# Editing an antibody against Buchnera ribonuclease P protein

A loop leucine, ringed by the antibody's heavy chain, stood out at this site on the ribonuclease P protein component of Buchnera aphidicola. Around it lay lysines, aromatic rings and a helix bearing a glutamate. All structures and binding effects described here were computed rather than measured.

Target sequence: MIFENSNSLVKNTFSLQKKKKIINLVEFDYVFQQPKIVKNLYFTLFSRKNFLNYSRLGILVNKKNIKYAYCRNYIKRIIKEKFRIYQHQLLFLDFIIVVKKIIVFKKKKFIKNLEELWFFSYNFLLD

Starting antibody Fv: VH: QVQLQQPGAELVKPGASVKLSCKASGYTFTEYLMHWVKQRPGHGLEWIGEIDIKFDEANYNEKIQKKATLTADKSSSTAFMQLSSLTSEDSAVYYCARDDREGLLLVWGAGTTVTVSS VL: DILLTQSPAILSVSPGERVSFSCRASQSIYRALHWYQQRTNGSPRLLIKYATQLQSGIPSRFSGSGSGTDFTLSINSVESEDIANYYCQQNFDSPLTFGSGTKLEIK

Numbering runs sequentially along each chain, without an antibody scheme. Residues labelled heavy or light belong to the binder.

## 1. Heavy Arg101 to Phe and Gly103 to Phe

In CDR-H3, heavy Arg101 formed a backbone-to-backbone hydrogen bond with target Lys39 and rested against target Phe120, while heavy Gly103 only grazed that lysine. With both changed to Phe, the modelled complex seemed far more loosely bound.

No reliable pose emerged. Two bulky rings may have crowded the loop or altered its shape, but neither edit was tested alone. The starting design remained the current lead.

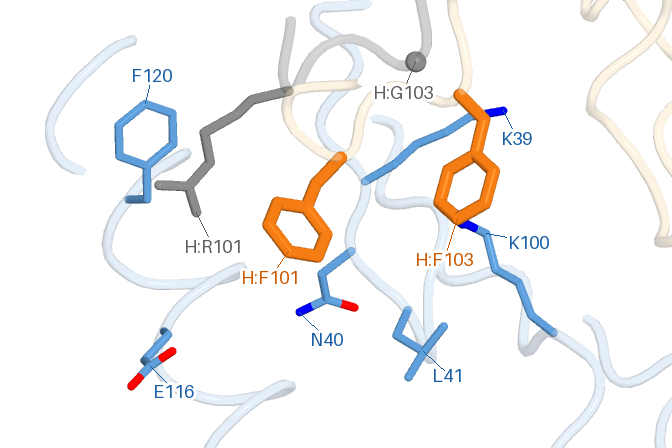
Heavy Arg101 to Phe and Gly103 to Phe near target Lys39 and Phe120, with old side chains gray, new ones orange and target residues blue. Throughout, dashed lines are the polar contacts of just the one model drawn; the text goes by what most predictions agree on, which may be fewer bonds.

## 2. Heavy Leu33 to Ile and light Tyr30 to Glu

Heavy Leu33 in CDR-H1 lay against target Asn40, and light Tyr30 in CDR-L1 against target Phe32. Relative to the current lead, Ile and Glu at these positions made a poorer predicted binder.

The mutant could not be placed confidently and was dropped. Trading an aromatic contact for a charge near target Asp29 was a plausible cost.

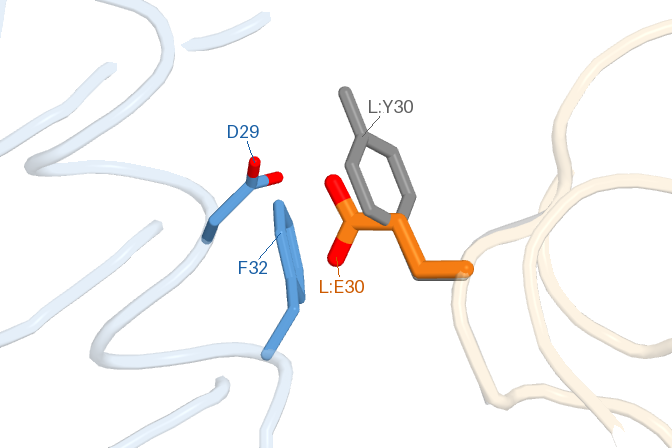
Light Tyr30 to Glu, laid onto the earlier design's pose beside target Asp29 and Phe32.

## 3. Light Ser94 to Asn

Light Ser94, in CDR-L3, brushed target Asn65. Predicted affinity improved after the edit to Asn, and this mutant became the current lead.

The longer amide lay near target Lys39, Lys64 and Lys100. These contacts were too faint to explain the gain.

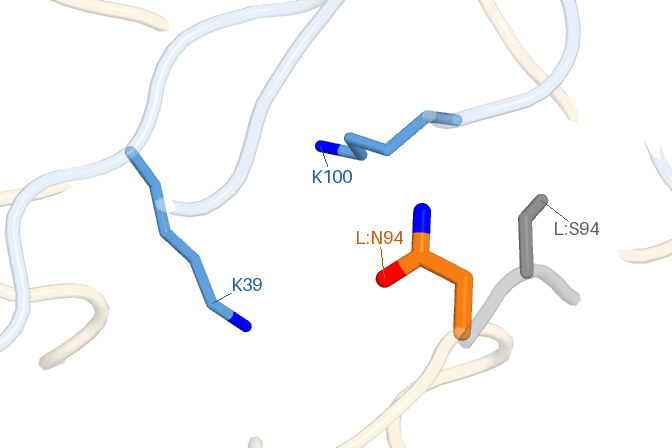
Light Ser94 to Asn, with target Lys39 and Lys100.

## 4. Light Asn91 to Thr and Asp93 to Gln

In the current lead, light Asn91 made a backbone hydrogen bond to target Lys39, and light Asp93 a salt bridge with target Lys64. They were changed to Thr and Gln, and computed binding declined.

The pose was uncertain. Gln removed a charge complementary to the lysine, and branched Thr may have disturbed the CDR-L3 backbone. Neither was kept.

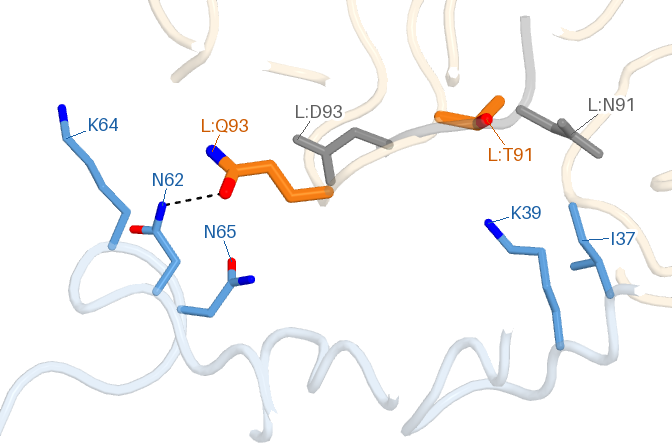
Light Asn91 to Thr and Asp93 to Gln, with target Lys39, Lys64 and Asn65.

## 5. Heavy Leu33 to Ile and Asp52 to Ser

Heavy Leu33 touched target Asn40, and heavy Asp52 in CDR-H2 touched the loop leucine, target Leu41. With Ile and Ser in their places, the modelled complex seemed far more tightly bound.

Both new residues met target Leu41, and heavy Ile33 retained the asparagine contact. Heavy Phe55 also reached target Glu116, while light Arg31 eased away from target Gln33. Small, neutral Ser probably suited the leucine better than a carboxylate, which is costly to shield from water, although the edits were not separated. Both entered the current lead.

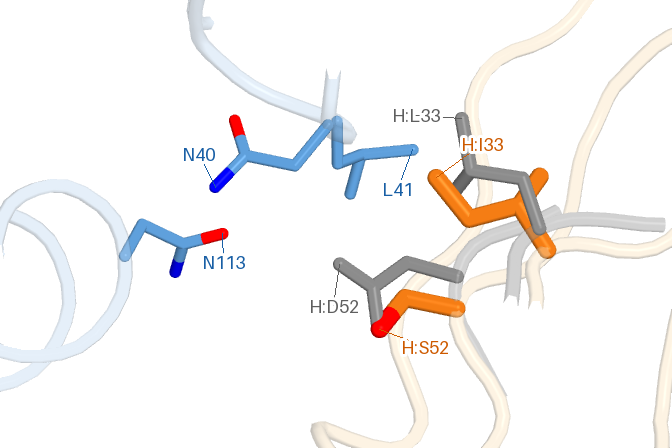
Heavy Leu33 to Ile and Asp52 to Ser, with target Asn40, Leu41 and Asn113.

## 6. Heavy Lys54 to Arg and Glu57 to Ser

In CDR-H2, heavy Lys54 formed a salt bridge with target Glu116. Heavy Glu57 formed another with target Lys109, leaned on target Leu41 and Tyr42, and hydrogen-bonded to that tyrosine. Substituting Arg and Ser gave a poorer predicted binder than the current lead.

Heavy Arg54 preserved its bridge, but heavy Ser57 offered only a hydrogen bond to target Lys109. Lost charge and packing at position 57 seemed the likelier cause, and the pair was discarded.

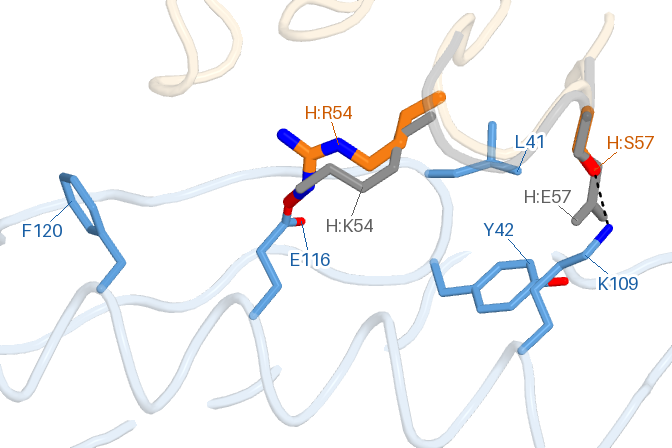
Heavy Lys54 to Arg and Glu57 to Ser, with target Leu41, Tyr42, Lys109 and Glu116.

## 7. Light Tyr50 to Thr

Light Tyr50, in CDR-L2, sat against target Ile37. After the edit to Thr, predicted affinity was essentially unchanged.

The shorter side chain found no lasting partner, suggesting that the ring's contact contributed little. The current lead kept Tyr.

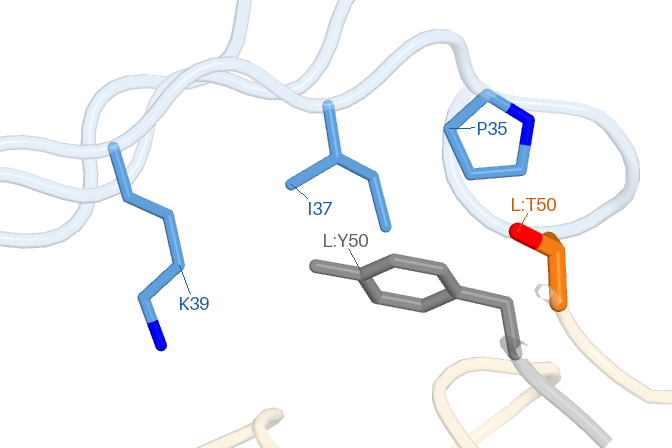
Light Tyr50 to Thr, with target Pro35, Ile37 and Lys39.

## 8. Light Asn91 to Ile and Asn94 to Lys

Light Asn91 touched target Lys39 and held it through a backbone hydrogen bond, while light Asn94 skimmed target Lys64 and Lys100. They became Ile and Lys, and the computed outcome was a steep decline.

No dependable pose was found, and both edits were rejected. The added lysine may have been repelled by the target's own. As in mutant 4, a branched residue at light position 91 was also suspect.

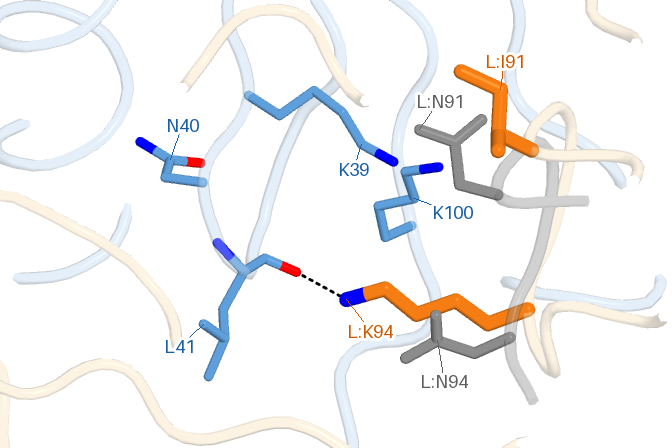
Light Asn91 to Ile and Asn94 to Lys, with target Lys39 and Lys100.

## 9. Heavy Lys54 to Tyr

Heavy Lys54 paired with target Glu116. With Tyr as the sole edit, the modelled complex seemed far more loosely bound.

The mutant had no convincing pose. A neutral ring cannot replace a salt bridge, so the lost positive charge probably mattered, though added bulk could also have hurt. Lys stayed.

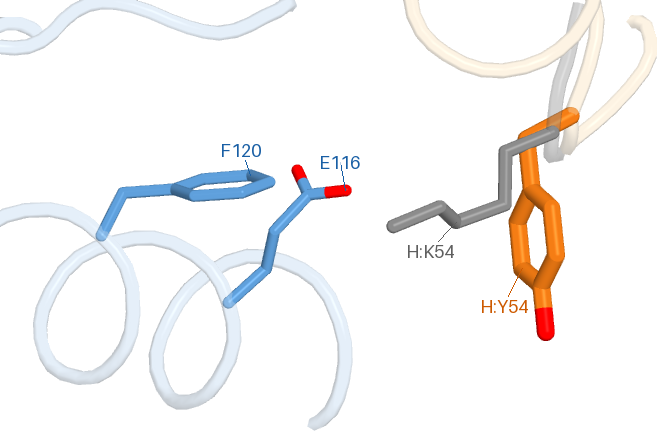
Heavy Lys54 to Tyr, with target Glu116 and Phe120.

## 10. Heavy Ile33 to Leu and Glu57 to Asp

Heavy Ile33 contacted target Asn40 and Leu41, while heavy Glu57 engaged target Leu41, Tyr42 and Lys109. Restoring Leu and shortening Glu to Asp made a better predicted binder, which became the current lead.

Heavy Leu33 held both contacts. Heavy Asp57 gave up packing against the tyrosine but kept the hydrogen bond, salt bridge and leucine contact. Heavy Lys54 settled against target Glu116, and light Tyr30 against target Gln33. The shorter acid may have allowed a closer fit, though either edit could have helped. Ile was evidently not needed to sustain the gain from mutant 5.

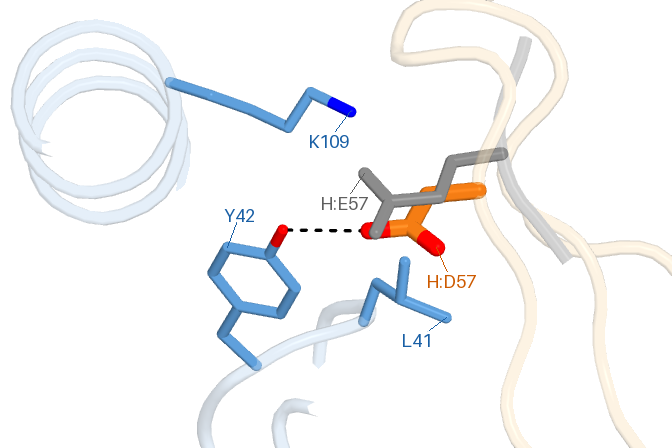
Heavy Glu57 to Asp, with target Leu41, Tyr42 and Lys109.

## 11. Heavy Asn59 to Phe and Arg101 to Tyr

Heavy Asn59 in CDR-H2 touched target Leu41 and hydrogen-bonded to its backbone and that of target Lys101. Heavy Arg101 still engaged target Lys39 and Phe120. After the edits to Phe and Tyr, predicted affinity was sharply reduced.

Heavy Tyr101 preserved the old contacts and added a hydrogen bond to target Glu116. Heavy Phe59 merely rested on target Lys101, so its inability to bond to the target backbone was the likelier problem. Neither edit advanced.

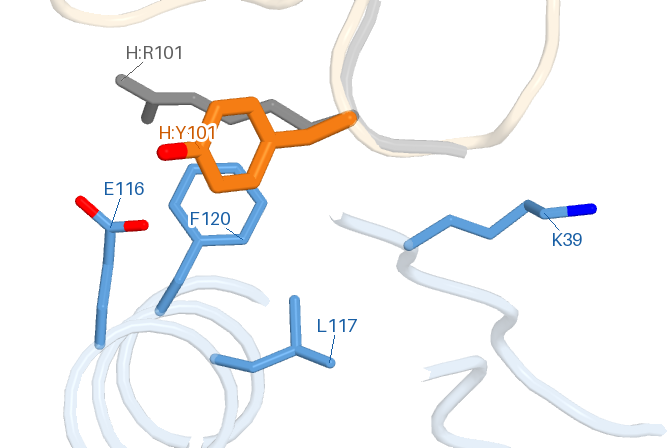
Heavy Arg101 to Tyr, with target Lys39, Glu116 and Phe120.

## 12. Light Asn94 to Ser

By now, light Asn94 made a backbone hydrogen bond to target Lys64. It was returned to Ser, with no appreciable change in computed binding.

Ser made the same bond, which needs no particular side chain. The earlier advantage of Asn apparently depended on its surroundings, but the current lead retained it.

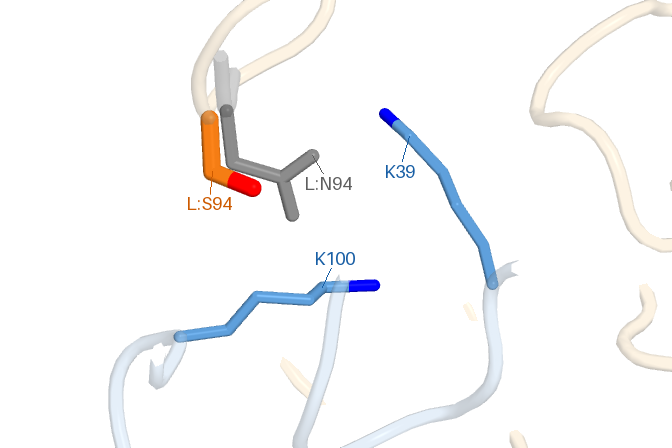
Light Asn94 to Ser, with target Lys39 and Lys100.

## 13. Heavy Leu33 to Gln and Asn59 to Asp

Heavy Leu33 lay against target Asn40 and Leu41, and heavy Asn59 bonded to the target backbone at Leu41 and Lys101. With Gln and Asp substituted, the modelled complex seemed much more loosely bound.

Heavy Gln33 kept its packing and gained a hydrogen bond to the backbone of target Leu41, but heavy Asp59 scarcely reached that residue. Asp resembles Asn in shape yet lacks its hydrogen-bond donor, which, together with mutant 11, suggested a need for the amide. The mutant was set aside.

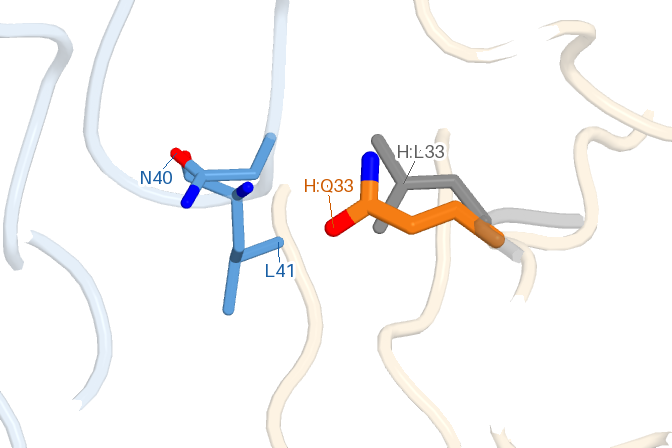
Heavy Leu33 to Gln, with target Asn40 and Leu41.

## 14. Light Arg31 to Leu

Light Arg31, in CDR-L1, made glancing contact with target Gln33 and Gln34. Changing it to Leu gave a binder predicted to match the current lead.

Leu touched the same pair just as lightly, suggesting a tolerant edge position. It was not adopted.

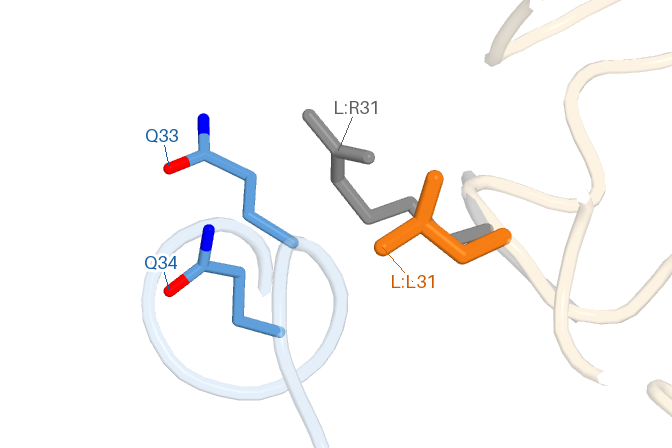
Light Arg31 to Leu, with target Gln33 and Gln34.

## 15. Light Tyr50 to Phe and Asp93 to Asn

Light Tyr50 rested on target Ile37, and light Asp93 formed a salt bridge with target Lys64. After the edits to Phe and Asn, expected affinity was about the same.

Phe preserved the packing. Light Asn93 lost the bridge, but light Asp1 in the framework took it up, perhaps compensating. The current lead stood.

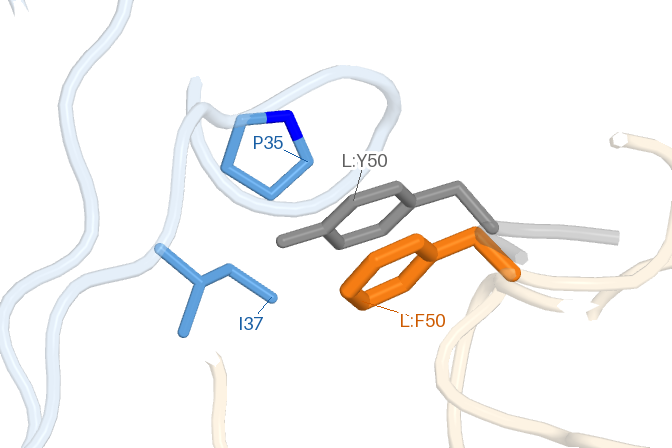
Light Tyr50 to Phe, with target Pro35 and Ile37.

## What the predictions favored

The best design was mutant 10, predicted to bind far better than the start. It carried heavy Asp52 to Ser, heavy Glu57 to Asp and light Ser94 to Asn.

Final sequence: VH: QVQLQQPGAELVKPGASVKLSCKASGYTFTEYLMHWVKQRPGHGLEWIGEISIKFDDANYNEKIQKKATLTADKSSSTAFMQLSSLTSEDSAVYYCARDDREGLLLVWGAGTTVTVSS VL: DILLTQSPAILSVSPGERVSFSCRASQSIYRALHWYQQRTNGSPRLLIKYATQLQSGIPSRFSGSGSGTDFTLSINSVESEDIANYYCQQNFDNPLTFGSGTKLEIK

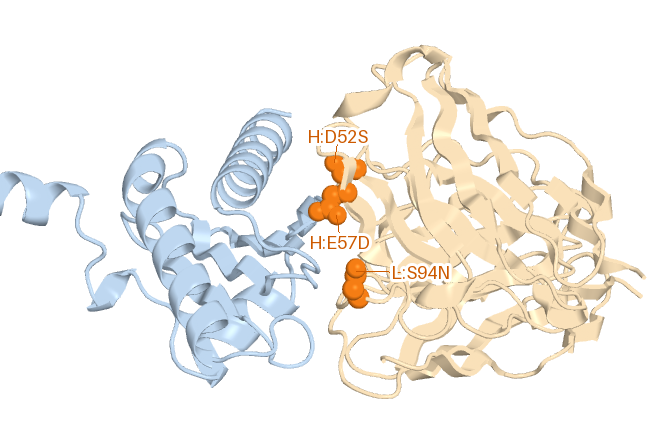
The final complex, with the target pale blue, the binder pale orange and side chains that differ from the start as orange spheres.

The predictions favored surrounding target Leu41 with an aliphatic residue at heavy 33, a small neutral one at heavy 52 and a backbone-bonding Asn at heavy 59. They also favored complementary charges nearby: a positive residue at heavy 54 for target Glu116, and an acid at heavy 57 for target Lys109 and Tyr42. Heavy Arg101 and light Asn91 held target Lys39 through backbone hydrogen bonds. Heavy Glu50, Phe55 and Glu62 and light Phe92 also lined the interface but were never varied.

Light positions 31 and 50 tolerated the substitutions tried. The predictions disfavored Tyr at heavy 54 and, on the weaker evidence of paired edits, losing the acid at heavy 57 or the amide at heavy 59. The same caution applied to added rings in CDR-H3, Glu at light 30, branched residues at light 91, and Lys at light 94 among the target's lysines.